# Mutating an antibody Fv against the core-binding domain of a Pf1 putative integrase

Target sequence: ETGRPLDDRLSDLVKVWYDLHGCTLKDGKQRLARCEALAKRLGNPLAFEFDSLAWARYRQRRLTEVKPETVNHEQRYLSAVFSELI

Starting Fv: VH: QVQLQQSGPRLVRPSQTLSLTCAISGDSVSRSLLAWSWIRQSPSRGLEWLGRTLFMFGWINDYAVSVKSRITVNPDTSRNQFTLQLNSVTPEDTALYYCARLIAFGRNLRPHVFDYWGQGTLVTVSS VL: QSALTQPASVSGSPGQSITISCTGTSSDIGGYNYVNWYQQHPDKAPKVLLYEVSKRPSGVSSRFSGSKSGNTASLTISGLQAEDQADYHCSSDASRKSFVFGGGTKLTVL

Structure prediction before any mutation:
């Protein structure tokens, strides 16, 4: 398959990551569950429509709920998983 | 509709830093599933991928091993552009430099194709 | 890090079919389907011709086809036309987060 159309949501890409990489890791299922929860917290947007402004809006909202260290951890966790897809 | 417009100096002295800019219209430098790359072309080495920047919950940079110690690619979201800085240049860095957009898609998110290219900038490194 | 090997030049007459090869290793071509082809006319930027071995973007003529066997990818141009005279580059991104290109092939239409 030539890759999927631009209608993939963040959660769809997390599952692709799991099928390609995460299933070989000792903590792969834990990472999958955490990234799916984070994708849901982000509103599970279309990935192609997600950009740095959308992230900045999430961060601003999230900082009303948690400390900066927590949002930075969420960011690093997502980035680590998604960077393995490129 | 996507257009990449390059700018920057055409002559650089050895040991200096080569700096080029690629301005984007019709798309966003921070859009997910895309990467913004620099590629150069010379008669002796042909096409040579140098590196890229992309946004995936933070900025990620990947650089070719041959230039990794000297290269920086920076996005600028406010101006919707990205830049190349190549430090400590020598005459071997003389080349036609292109910026290009790389598409990555869903199930196979490996970068696949450079579908839009800038017009090219011939940079000469000499004294 | 592996170089992709292309013939330096190929020639053909209008109406003929020609094939340009791109040979690598199992780590870039043989084990993966991430071979692209680019066409470059003089003084122009490269333009994507094929991706993922054999897939054509919208607007690319069906005269251009691609295949792979073992460690060699092939670009075939059928019904050769004068405007096909150009440089052709293969590429692979199987080496994780980097790209390699072939040395390029100059196609001359006689």
């Amino acid at each position: 398959e030539t890759g999927r159309p631009l209608d993939d949501r963040l959660s769809d890409l997390v599952k692709v990551w799991y099928d390609l990489h995460g299933c070989t890791l000792k903590d792969g299922k834990q990472r999958l569950a955490r990234c799916e929860a984070l994708a849901k917290r982000l509103g599970n947007p279309l990935a192609f429509e997600f950009d740095s402004l959308a992230w900045a809006r999430y961060r601003q909202r999230r900082l009303t709920e948690v400390k900066p260290e927590t949002v930075n951890h969420e960011q690093r966790y997502l980035s680590a998983v998604f960077s393995e897809l490129i | 509709q996507v257009q990449l417009q390059q700018s920057g100096p055409r002559l650089v002295r050895p040991s200096q830093t080569l700096s080029l800019t690629c301005a984007i219209s019709g798309d966003s430098v921070s859009r997910s599933l895309l990467a913004w790359s620099w590629i150069r072309q010379s008669p002796s080495r042909g096409l040579e991928w140098l590196g890229r920047t992309l946004f995936m919950f933070g900025w990620i940079n990947d650089y070719a091993v041959s230039v990794k110690s000297r290269i920086t690619v920076n996005p600028d979201t406010s101006r919707n552009q990205f830049t190349l800085q190549l430090n400590s240049v020598t005459p071997e860095d003389t080349a036609l430099y292109y910026c290009a957009r790389l598409i990555a898609f869903g199930r196979n998110l490996r970068p696949h194709v450079f579908d839009y290219w800038g017009q090219g900038t011939l940079v000469t490194v000499s004294s | 890090q592996s170089a992709l090997t292309q013939p330096a030049s190929v020639s053909g007459s209008p109406g003929q079919s020609i094939t340009i090869s791109c040979t690598g290793t199992s780590s870039d071509i043989g084990g993966y389907n991430y071979v692209n082809w680019y066409q470059q006319h003089p003084d122009k930027a490269p333009k994507v011709l094929l991706y993922e071995v054999s897939k054509r973007p919208s607007g690319v003529s069906s005269r251009f086809s691609g295949s792979k066997s073992g460690n060699t990818a092939s670009l075939t141009i059928s019904g050769l036309q004068a405007e096909d005279q150009a440089d052709y580059h293969c590429s692979s991104d199987a080496s994780r987060k980097s790209f390699v290109f072939g040395g390029g092939t100059k196609l001359t239409v006689l």

The target is the core-binding domain of a putative integrase from Pseudomonas phage Pf1. All structures and binding effects here are computational predictions, with no experimental measurements behind them. Residues are numbered sequentially along each chain, not by an antibody scheme.

The site combines exposed backbone with a mostly hydrophobic surface between helices. In the starting design, heavy-chain Ser30, Arg31 and Ser32 in CDR-H1 hydrogen-bond to the backbone of target Ser52, Phe48 and Phe50, respectively. In CDR-H2, heavy-chain Phe57 sits among target Leu10, Leu42, Phe50, Trp55, Leu78, Ser79 and Phe82, while CDR-H3 reaches target Leu13, Leu85 and Ile86. Each mutant is built on, and compared with, the best design so far, called the parent.

## 1. Heavy-chain Arg52Lys and Phe105Glu, light-chain Lys97Ile

When you put these mutations into the binder, predicted affinity falls sharply. In the parent, heavy-chain Arg52 and Phe105 and light-chain Lys97 only graze target Ile86, Gly3 and Ser83, respectively. The mutant has no reliable pose, and such faint contacts do not explain the loss.

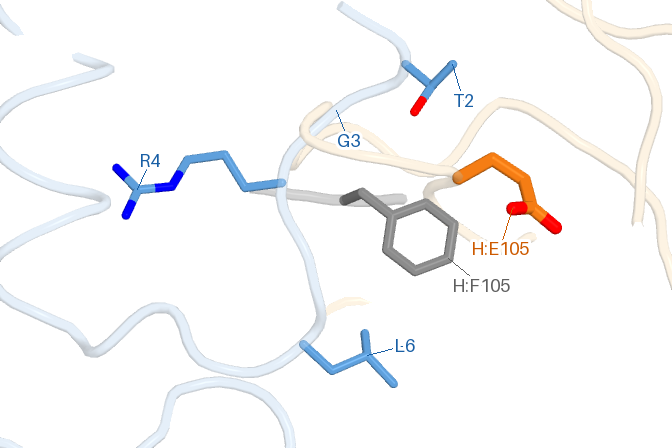
Heavy-chain Phe105Glu laid onto the parent's pose, with the old side chain gray, the new one orange, and target Thr2, Gly3, Arg4 and Leu6 blue. These views use one predicted model apiece and draw its polar contacts as dashes; the discussion ignores those that don't recur across predictions.

## 2. Heavy-chain Ser32Phe and Phe55Lys, light-chain Glu52Asn

With these mutations in place, predicted binding is weaker than the parent's. Heavy-chain Phe32 packs against target Phe50 and Phe82 but lacks serine's hydrogen bonds. Heavy-chain Lys55 merely brushes target Ser52, where phenylalanine covered target Asp51, Ser52 and Trp55. Either loss could matter; the light-chain position has no steady contact before or after.

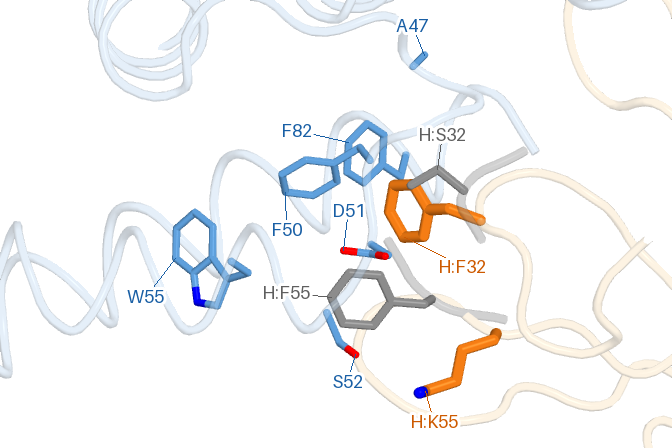
Heavy-chain Ser32Phe and Phe55Lys with target Phe50, Asp51, Ser52, Trp55 and Phe82.

## 3. Heavy-chain Phe57Asn and Arg107Trp

The predicted consequence of this pair is greatly weakened binding. No dependable pose emerges. A small polar asparagine probably cannot fill the hydrophobic pocket around heavy-chain Phe57. Replacing heavy-chain Arg107 removes a like charge near target Arg4, but its own effect cannot be separated.

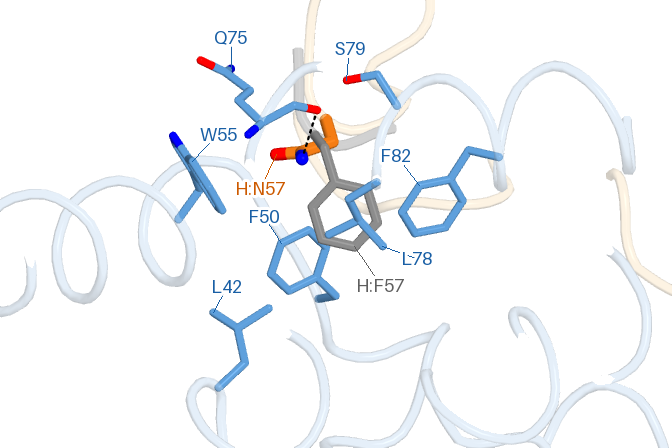
Heavy-chain Phe57Asn with target Leu42, Phe50, Trp55, Leu78 and Phe82.

## 4. Heavy-chain Phe55Trp and Met56Val

In terms of predicted binding, these mutations make the binder superior to the parent. The larger ring of heavy-chain Trp55 keeps the old contacts and adds target Phe50. Heavy-chain Val56 retains target Phe82 and adds Ser83, giving up a backbone hydrogen bond to target Ser79. As the pose shifts, heavy-chain Ser32 also bonds to the backbone of target Ala47. Broader packing may underlie the gain, and this mutant becomes the parent.

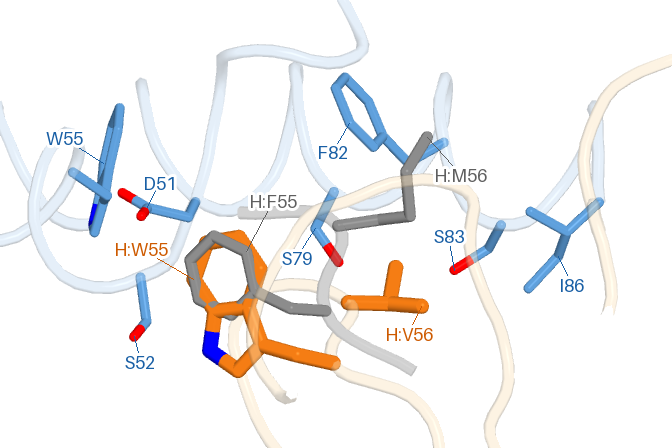
Heavy-chain Phe55Trp and Met56Val with target Asp51, Ser52, Trp55, Phe82 and Ser83.

## 5. Heavy-chain Ser32Lys and Leu34Asp

The binder is changed at these CDR-H1 positions, and what follows for predicted binding is severe impairment. In the parent, heavy-chain Ser32 bonds to the backbone of target Ala47 and Phe50, and heavy-chain Leu34 rests on target Phe48. The mutant cannot be placed with confidence; charges plausibly fit poorly against this aromatic surface.

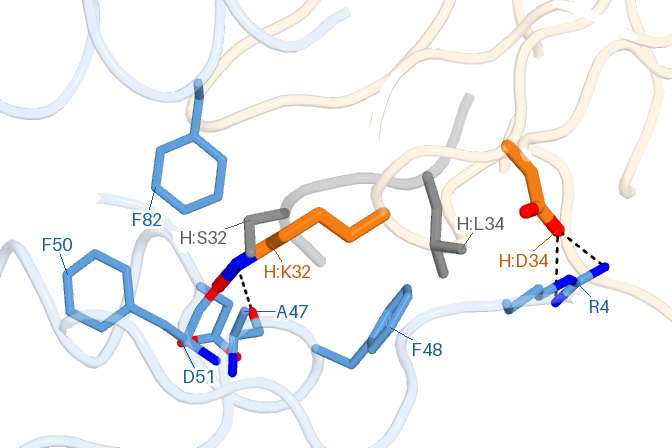
Heavy-chain Ser32Lys and Leu34Asp with target Ala47, Phe48, Phe50 and Phe82.

## 6. Heavy-chain Trp55Phe and Gly58Thr, light-chain Arg96Lys

Put simply, these mutations are predicted to make the binder stick more tightly. Heavy-chain position 55 reverts to phenylalanine and releases target Phe50, while heavy-chain Thr58 lightly touches target Gln75 and Ser79, where glycine made no steady contact. Light-chain Lys96 keeps arginine's hydrogen bond to the backbone of target Glu84 but trades the salt bridge for packing on target Ile86. The pose shifts, and no single contact clearly explains the gain. This mutant is the new parent.

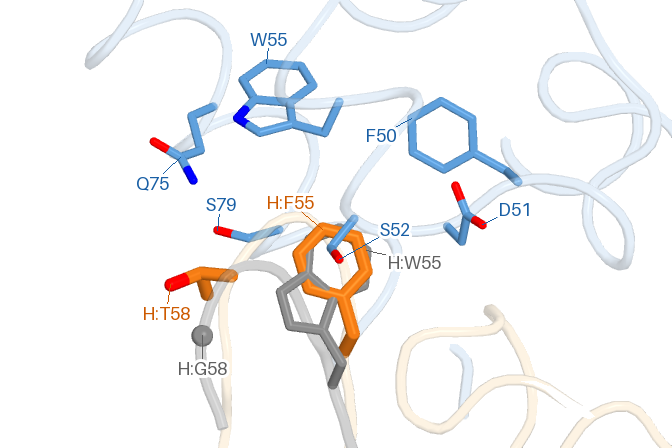
Heavy-chain Trp55Phe and Gly58Thr with target Phe50, Ser52, Trp55, Gln75 and Ser79.

## 7. Heavy-chain Arg31Ala, Ser32Asn and Leu109Pro

When you introduce this set, computed affinity drops steeply. No trustworthy pose remains. The mutations alter both the CDR-H1 residues bonded to the backbone of target Phe48 and Phe50 and the CDR-H3 leucine lying against target Leu13, Val16 and Leu85. Proline might also distort its loop.

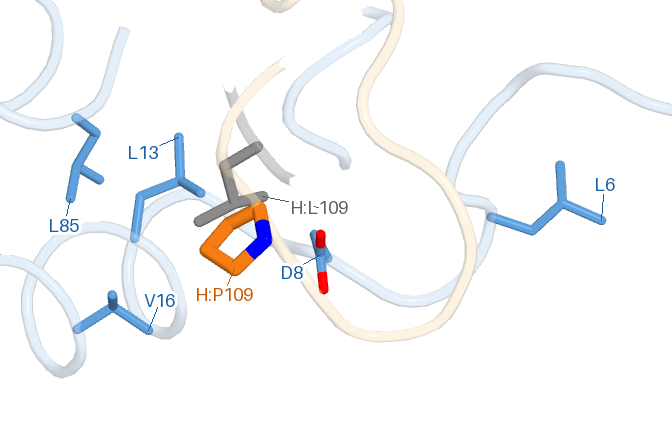
Heavy-chain Leu109Pro with target Leu13, Val16 and Leu85.

## 8. Heavy-chain Arg31Ile and Arg107Tyr

With this pair in place, modelled binding is much weaker than the parent's. Heavy-chain Ile31 still touches target Phe48 but loses the hydrogen bond to its backbone, and heavy-chain Ser32 loses a bond to target Phe50. Heavy-chain position 107 is peripheral before and after, so weakened CDR-H1 bonding is the likelier cause.

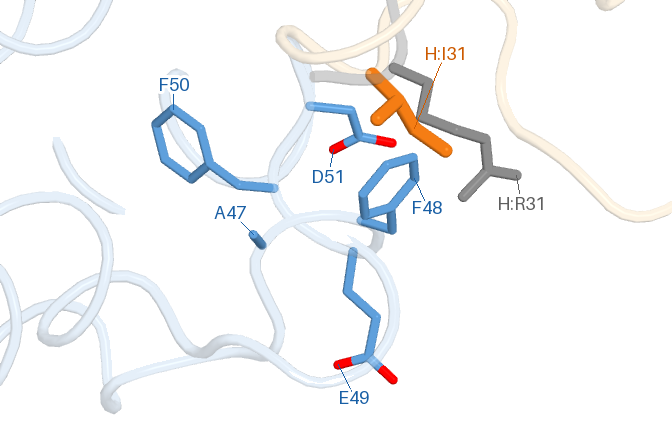
Heavy-chain Arg31Ile with target Ala47, Phe48, Glu49 and Phe50.

## 9. Heavy-chain Leu54Tyr, light-chain Ser58Thr

The computed consequence of these mutations is much poorer binding. Heavy-chain Tyr54 meets target Ile86 as leucine does, but the pose moves and heavy-chain Ser30 lets go of target Ser52. The bulkier ring may displace the binder. The light-chain mutation removes a glancing contact with target Glu1.

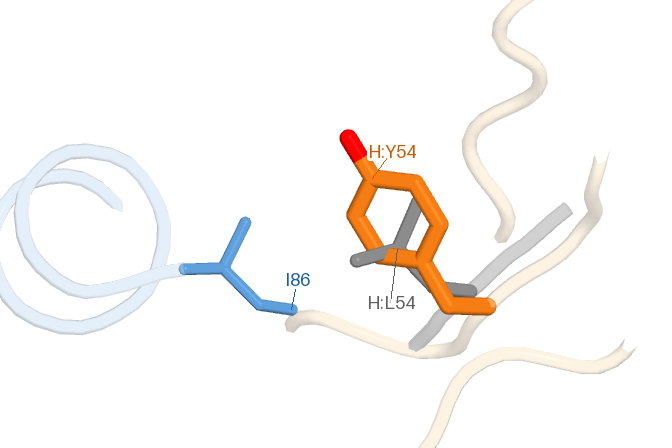
Heavy-chain Leu54Tyr with target Ile86.

## 10. Heavy-chain Leu54Pro and Asp115Glu

For binding the target, this pair is expected to make the binder far inferior to the parent. Heavy-chain Pro54 loses target Ile86, and heavy-chain Glu115 loses aspartate's faint contact with target Thr2 and Gly3. In the shifted pose, heavy-chain Phe55 also leaves target Trp55, perhaps because proline reshapes CDR-H2.

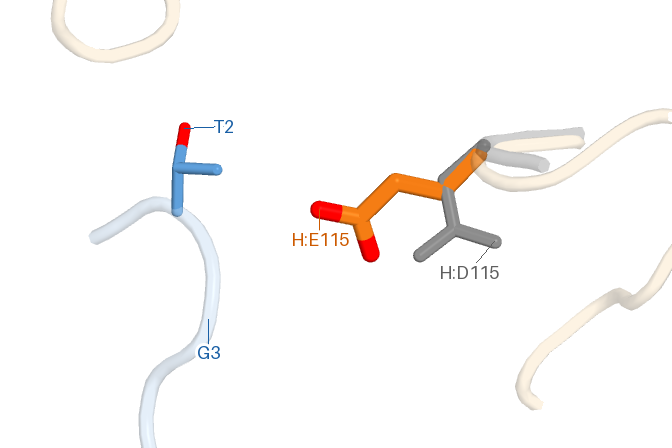
Heavy-chain Asp115Glu with target Thr2 and Gly3, the parent laid onto the mutant's pose.

## 11. Heavy-chain Leu33Phe and Trp59Ser

The binder takes these mutations, and a large impairment of predicted binding follows. Heavy-chain Phe33 keeps target Ala47 and exchanges target Leu13 for Phe48, Phe82 and Ile86. Heavy-chain Ser59 loses tryptophan's light touch on target Ser52, and heavy-chain Ser30 detaches from that residue too. The added aromatic packing apparently does not compensate.

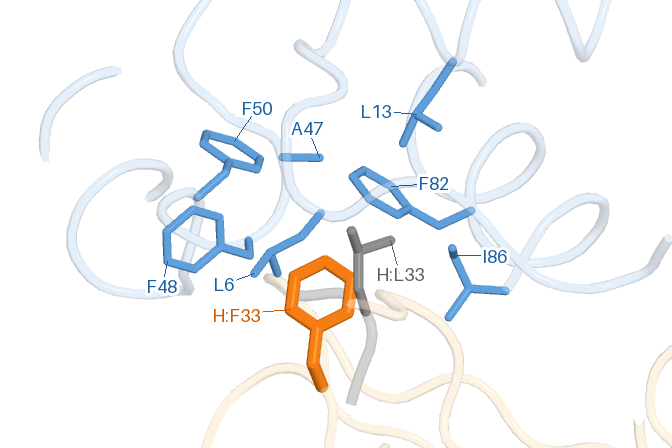
Heavy-chain Leu33Phe with target Leu13, Ala47, Phe48, Phe82 and Ile86.

## 12. Heavy-chain Arg31Phe and Phe57Met, light-chain Lys96Asn

In short, this set is predicted to make the binder stick far less tightly. Heavy-chain Phe31 lies against target Glu49 instead of bonding to target Phe48. Heavy-chain Met57 stays in the pocket but loses target Leu10 and the hydrogen bond to target Gln75. Light-chain Asn96 no longer holds target Glu84 or Ile86. Any of these losses could contribute.

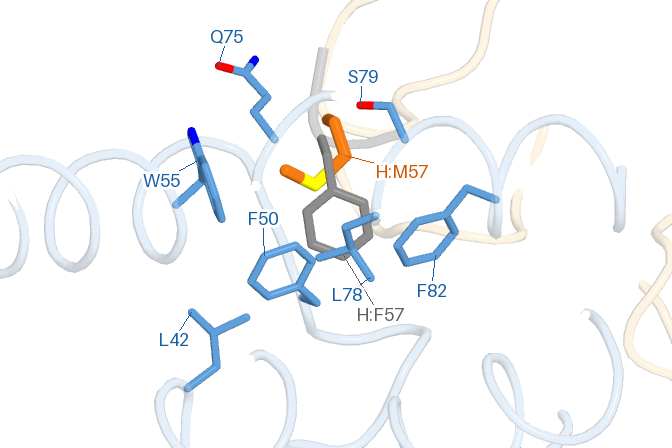
Heavy-chain Phe57Met with target Phe50, Trp55, Gln75, Leu78 and Phe82.

## 13. Heavy-chain Arg31Pro and Leu33Met

When you put this pair into CDR-H1, predicted affinity falls a long way. Heavy-chain Met33 keeps leucine's contacts and adds target Phe48. Heavy-chain Pro31 also touches that residue, but proline cannot donate a hydrogen bond to its backbone. Heavy-chain Ser30 loses its bond to the backbone of target Ser52 as well, again suggesting that packing cannot replace these bonds.

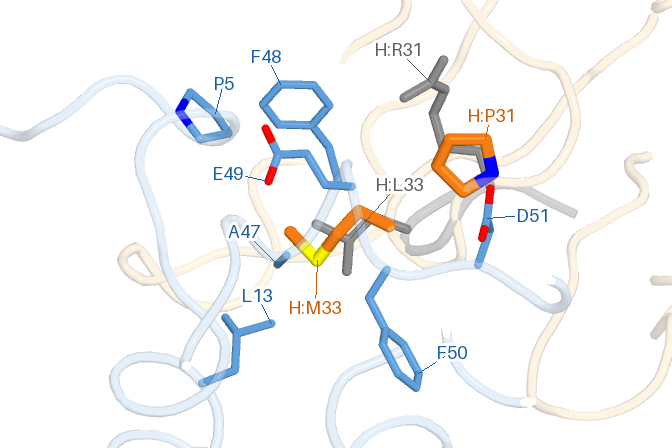
Heavy-chain Leu33Met and Arg31Pro with target Leu13, Ala47, Phe48 and Phe50.

## 14. Heavy-chain Arg31His and Phe57Ile, light-chain Ser58Phe

With these mutations present, computed binding is far weaker than the parent's. There is no reliable pose to inspect. Histidine may be too short to reach the backbone of target Phe48, and isoleucine may underfill the pocket. Light-chain Ser58 only skims target Glu1 in the parent.

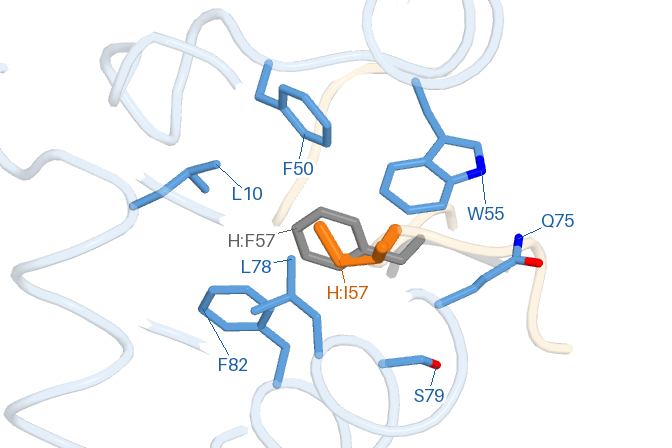
Heavy-chain Phe57Ile with target Leu10, Phe50, Trp55, Leu78 and Phe82.

## 15. Heavy-chain Arg31Ala and Ser32Asn

The expected consequence of this pair is severely weakened binding. Heavy-chain Ala31 loses target Phe48 and just grazes target Arg4. Heavy-chain Asn32 bonds to the backbone of target Ala47, Phe48 and Phe50, yet the pose shifts and heavy-chain Ser30 leaves target Ser52. These mutations, shared with mutant 7, are therefore damaging in the model even without heavy-chain Leu109Pro.

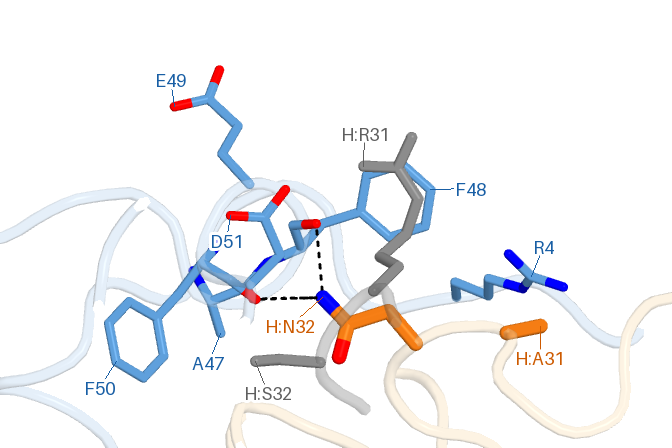
Heavy-chain Ser32Asn and Arg31Ala with target Arg4, Ala47, Phe48 and Phe50.

## 16. Heavy-chain Leu54Val and Phe105Val

In modelled binding, these mutations make the binder superior to the parent. Heavy-chain Val54 retains target Ile86, and heavy-chain Val105 keeps target Thr2 while releasing Gly3. Heavy-chain Ser32 gains a bond to the backbone of target Ala47, heavy-chain Ile60 meets target Ser83, and heavy-chain Ser30 exchanges its contacts with target Ser52 for a backbone-to-backbone bond. Smaller hydrophobic side chains may let the loops settle better. Both mutations are kept.

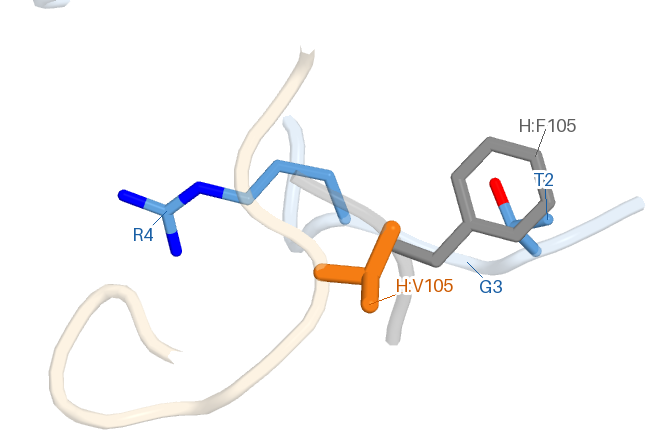
Heavy-chain Phe105Val with target Thr2, Gly3 and Arg4.

## 17. Heavy-chain Ser30Arg and Phe57Leu, light-chain Arg56Val

The binder is changed by this set, and the predicted result is a major impairment of binding. Heavy-chain Arg30 rests on target Asp51 instead of bonding to target Ser52. Heavy-chain Leu57 keeps much of the pocket but no longer reaches target Leu10 or Leu42. Both losses seem likelier causes than the light-chain mutation, which removes a marginal contact with target Glu1.

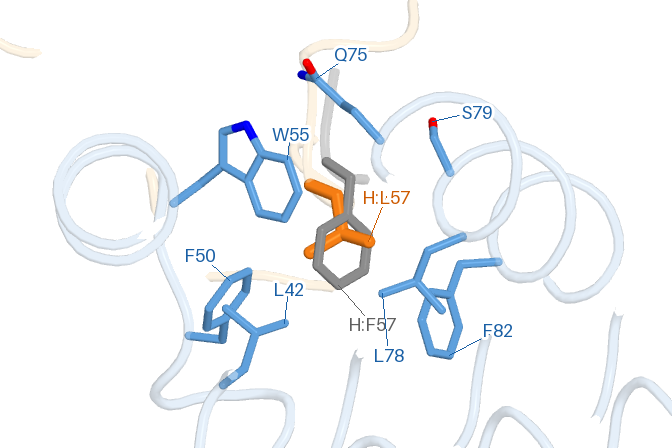
Heavy-chain Phe57Leu with target Leu42, Phe50, Trp55, Leu78 and Phe82.

## The resulting design

The best design is mutant 16: VH: QVQLQQSGPRLVRPSQTLSLTCAISGDSVSRSLLAWSWIRQSPSRGLEWLGRTVFVFTWINDYAVSVKSRITVNPDTSRNQFTLQLNSVTPEDTALYYCARLIAVGRNLRPHVFDYWGQGTLVTVSS VL: QSALTQPASVSGSPGQSITISCTGTSSDIGGYNYVNWYQQHPDKAPKVLLYEVSKRPSGVSSRFSGSKSGNTASLTISGLQAEDQADYHCSSDASKKSFVFGGGTKLTVL

It carries heavy-chain Leu54Val, Met56Val, Gly58Thr and Phe105Val, plus light-chain Arg96Lys. It is predicted to bind far better than the starting design, with a confidently modelled interface.

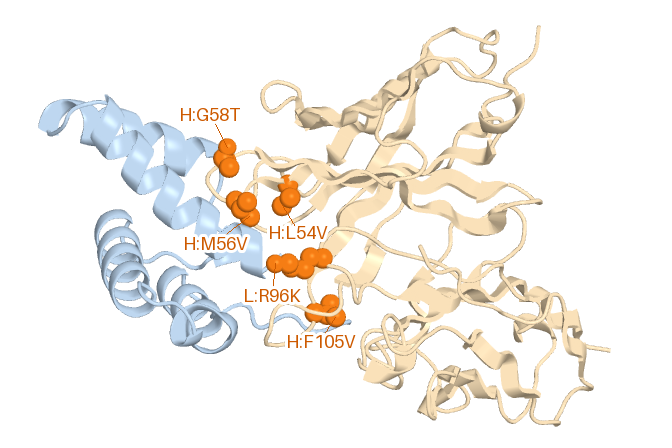
The whole final complex, with the target pale blue, the binder pale orange and side chains that differ from the start as orange spheres.

## What this target wants from a binder

Every mutant combines mutations, so preferences at single positions are inferences. The predictions favor a CDR-H1 that hydrogen-bonds along the target backbone from Ala47 to Ser52, using heavy-chain Ser30, Arg31 and Ser32, with heavy-chain Leu33 and Leu34 against target Phe48. They also favor heavy-chain Phe57 in the hydrophobic pocket and an aromatic ring at heavy-chain position 55.

Around this core, they favor compact hydrophobic side chains: valines at heavy-chain positions 54 and 56 against target Phe82, Ser83 and Ile86, and at heavy-chain position 105 against target Thr2. A positive side chain at light-chain position 96 suits target Glu84.

The predictions argue against replacing heavy-chain Ser30, Arg31 or Ser32, even for extra packing, and against polar or aliphatic substitutes for heavy-chain Phe57. They also disfavor mutants with phenylalanine or methionine at heavy-chain position 33, new charges at heavy-chain positions 32, 34, 55 or 105, and tyrosine or proline at heavy-chain position 54.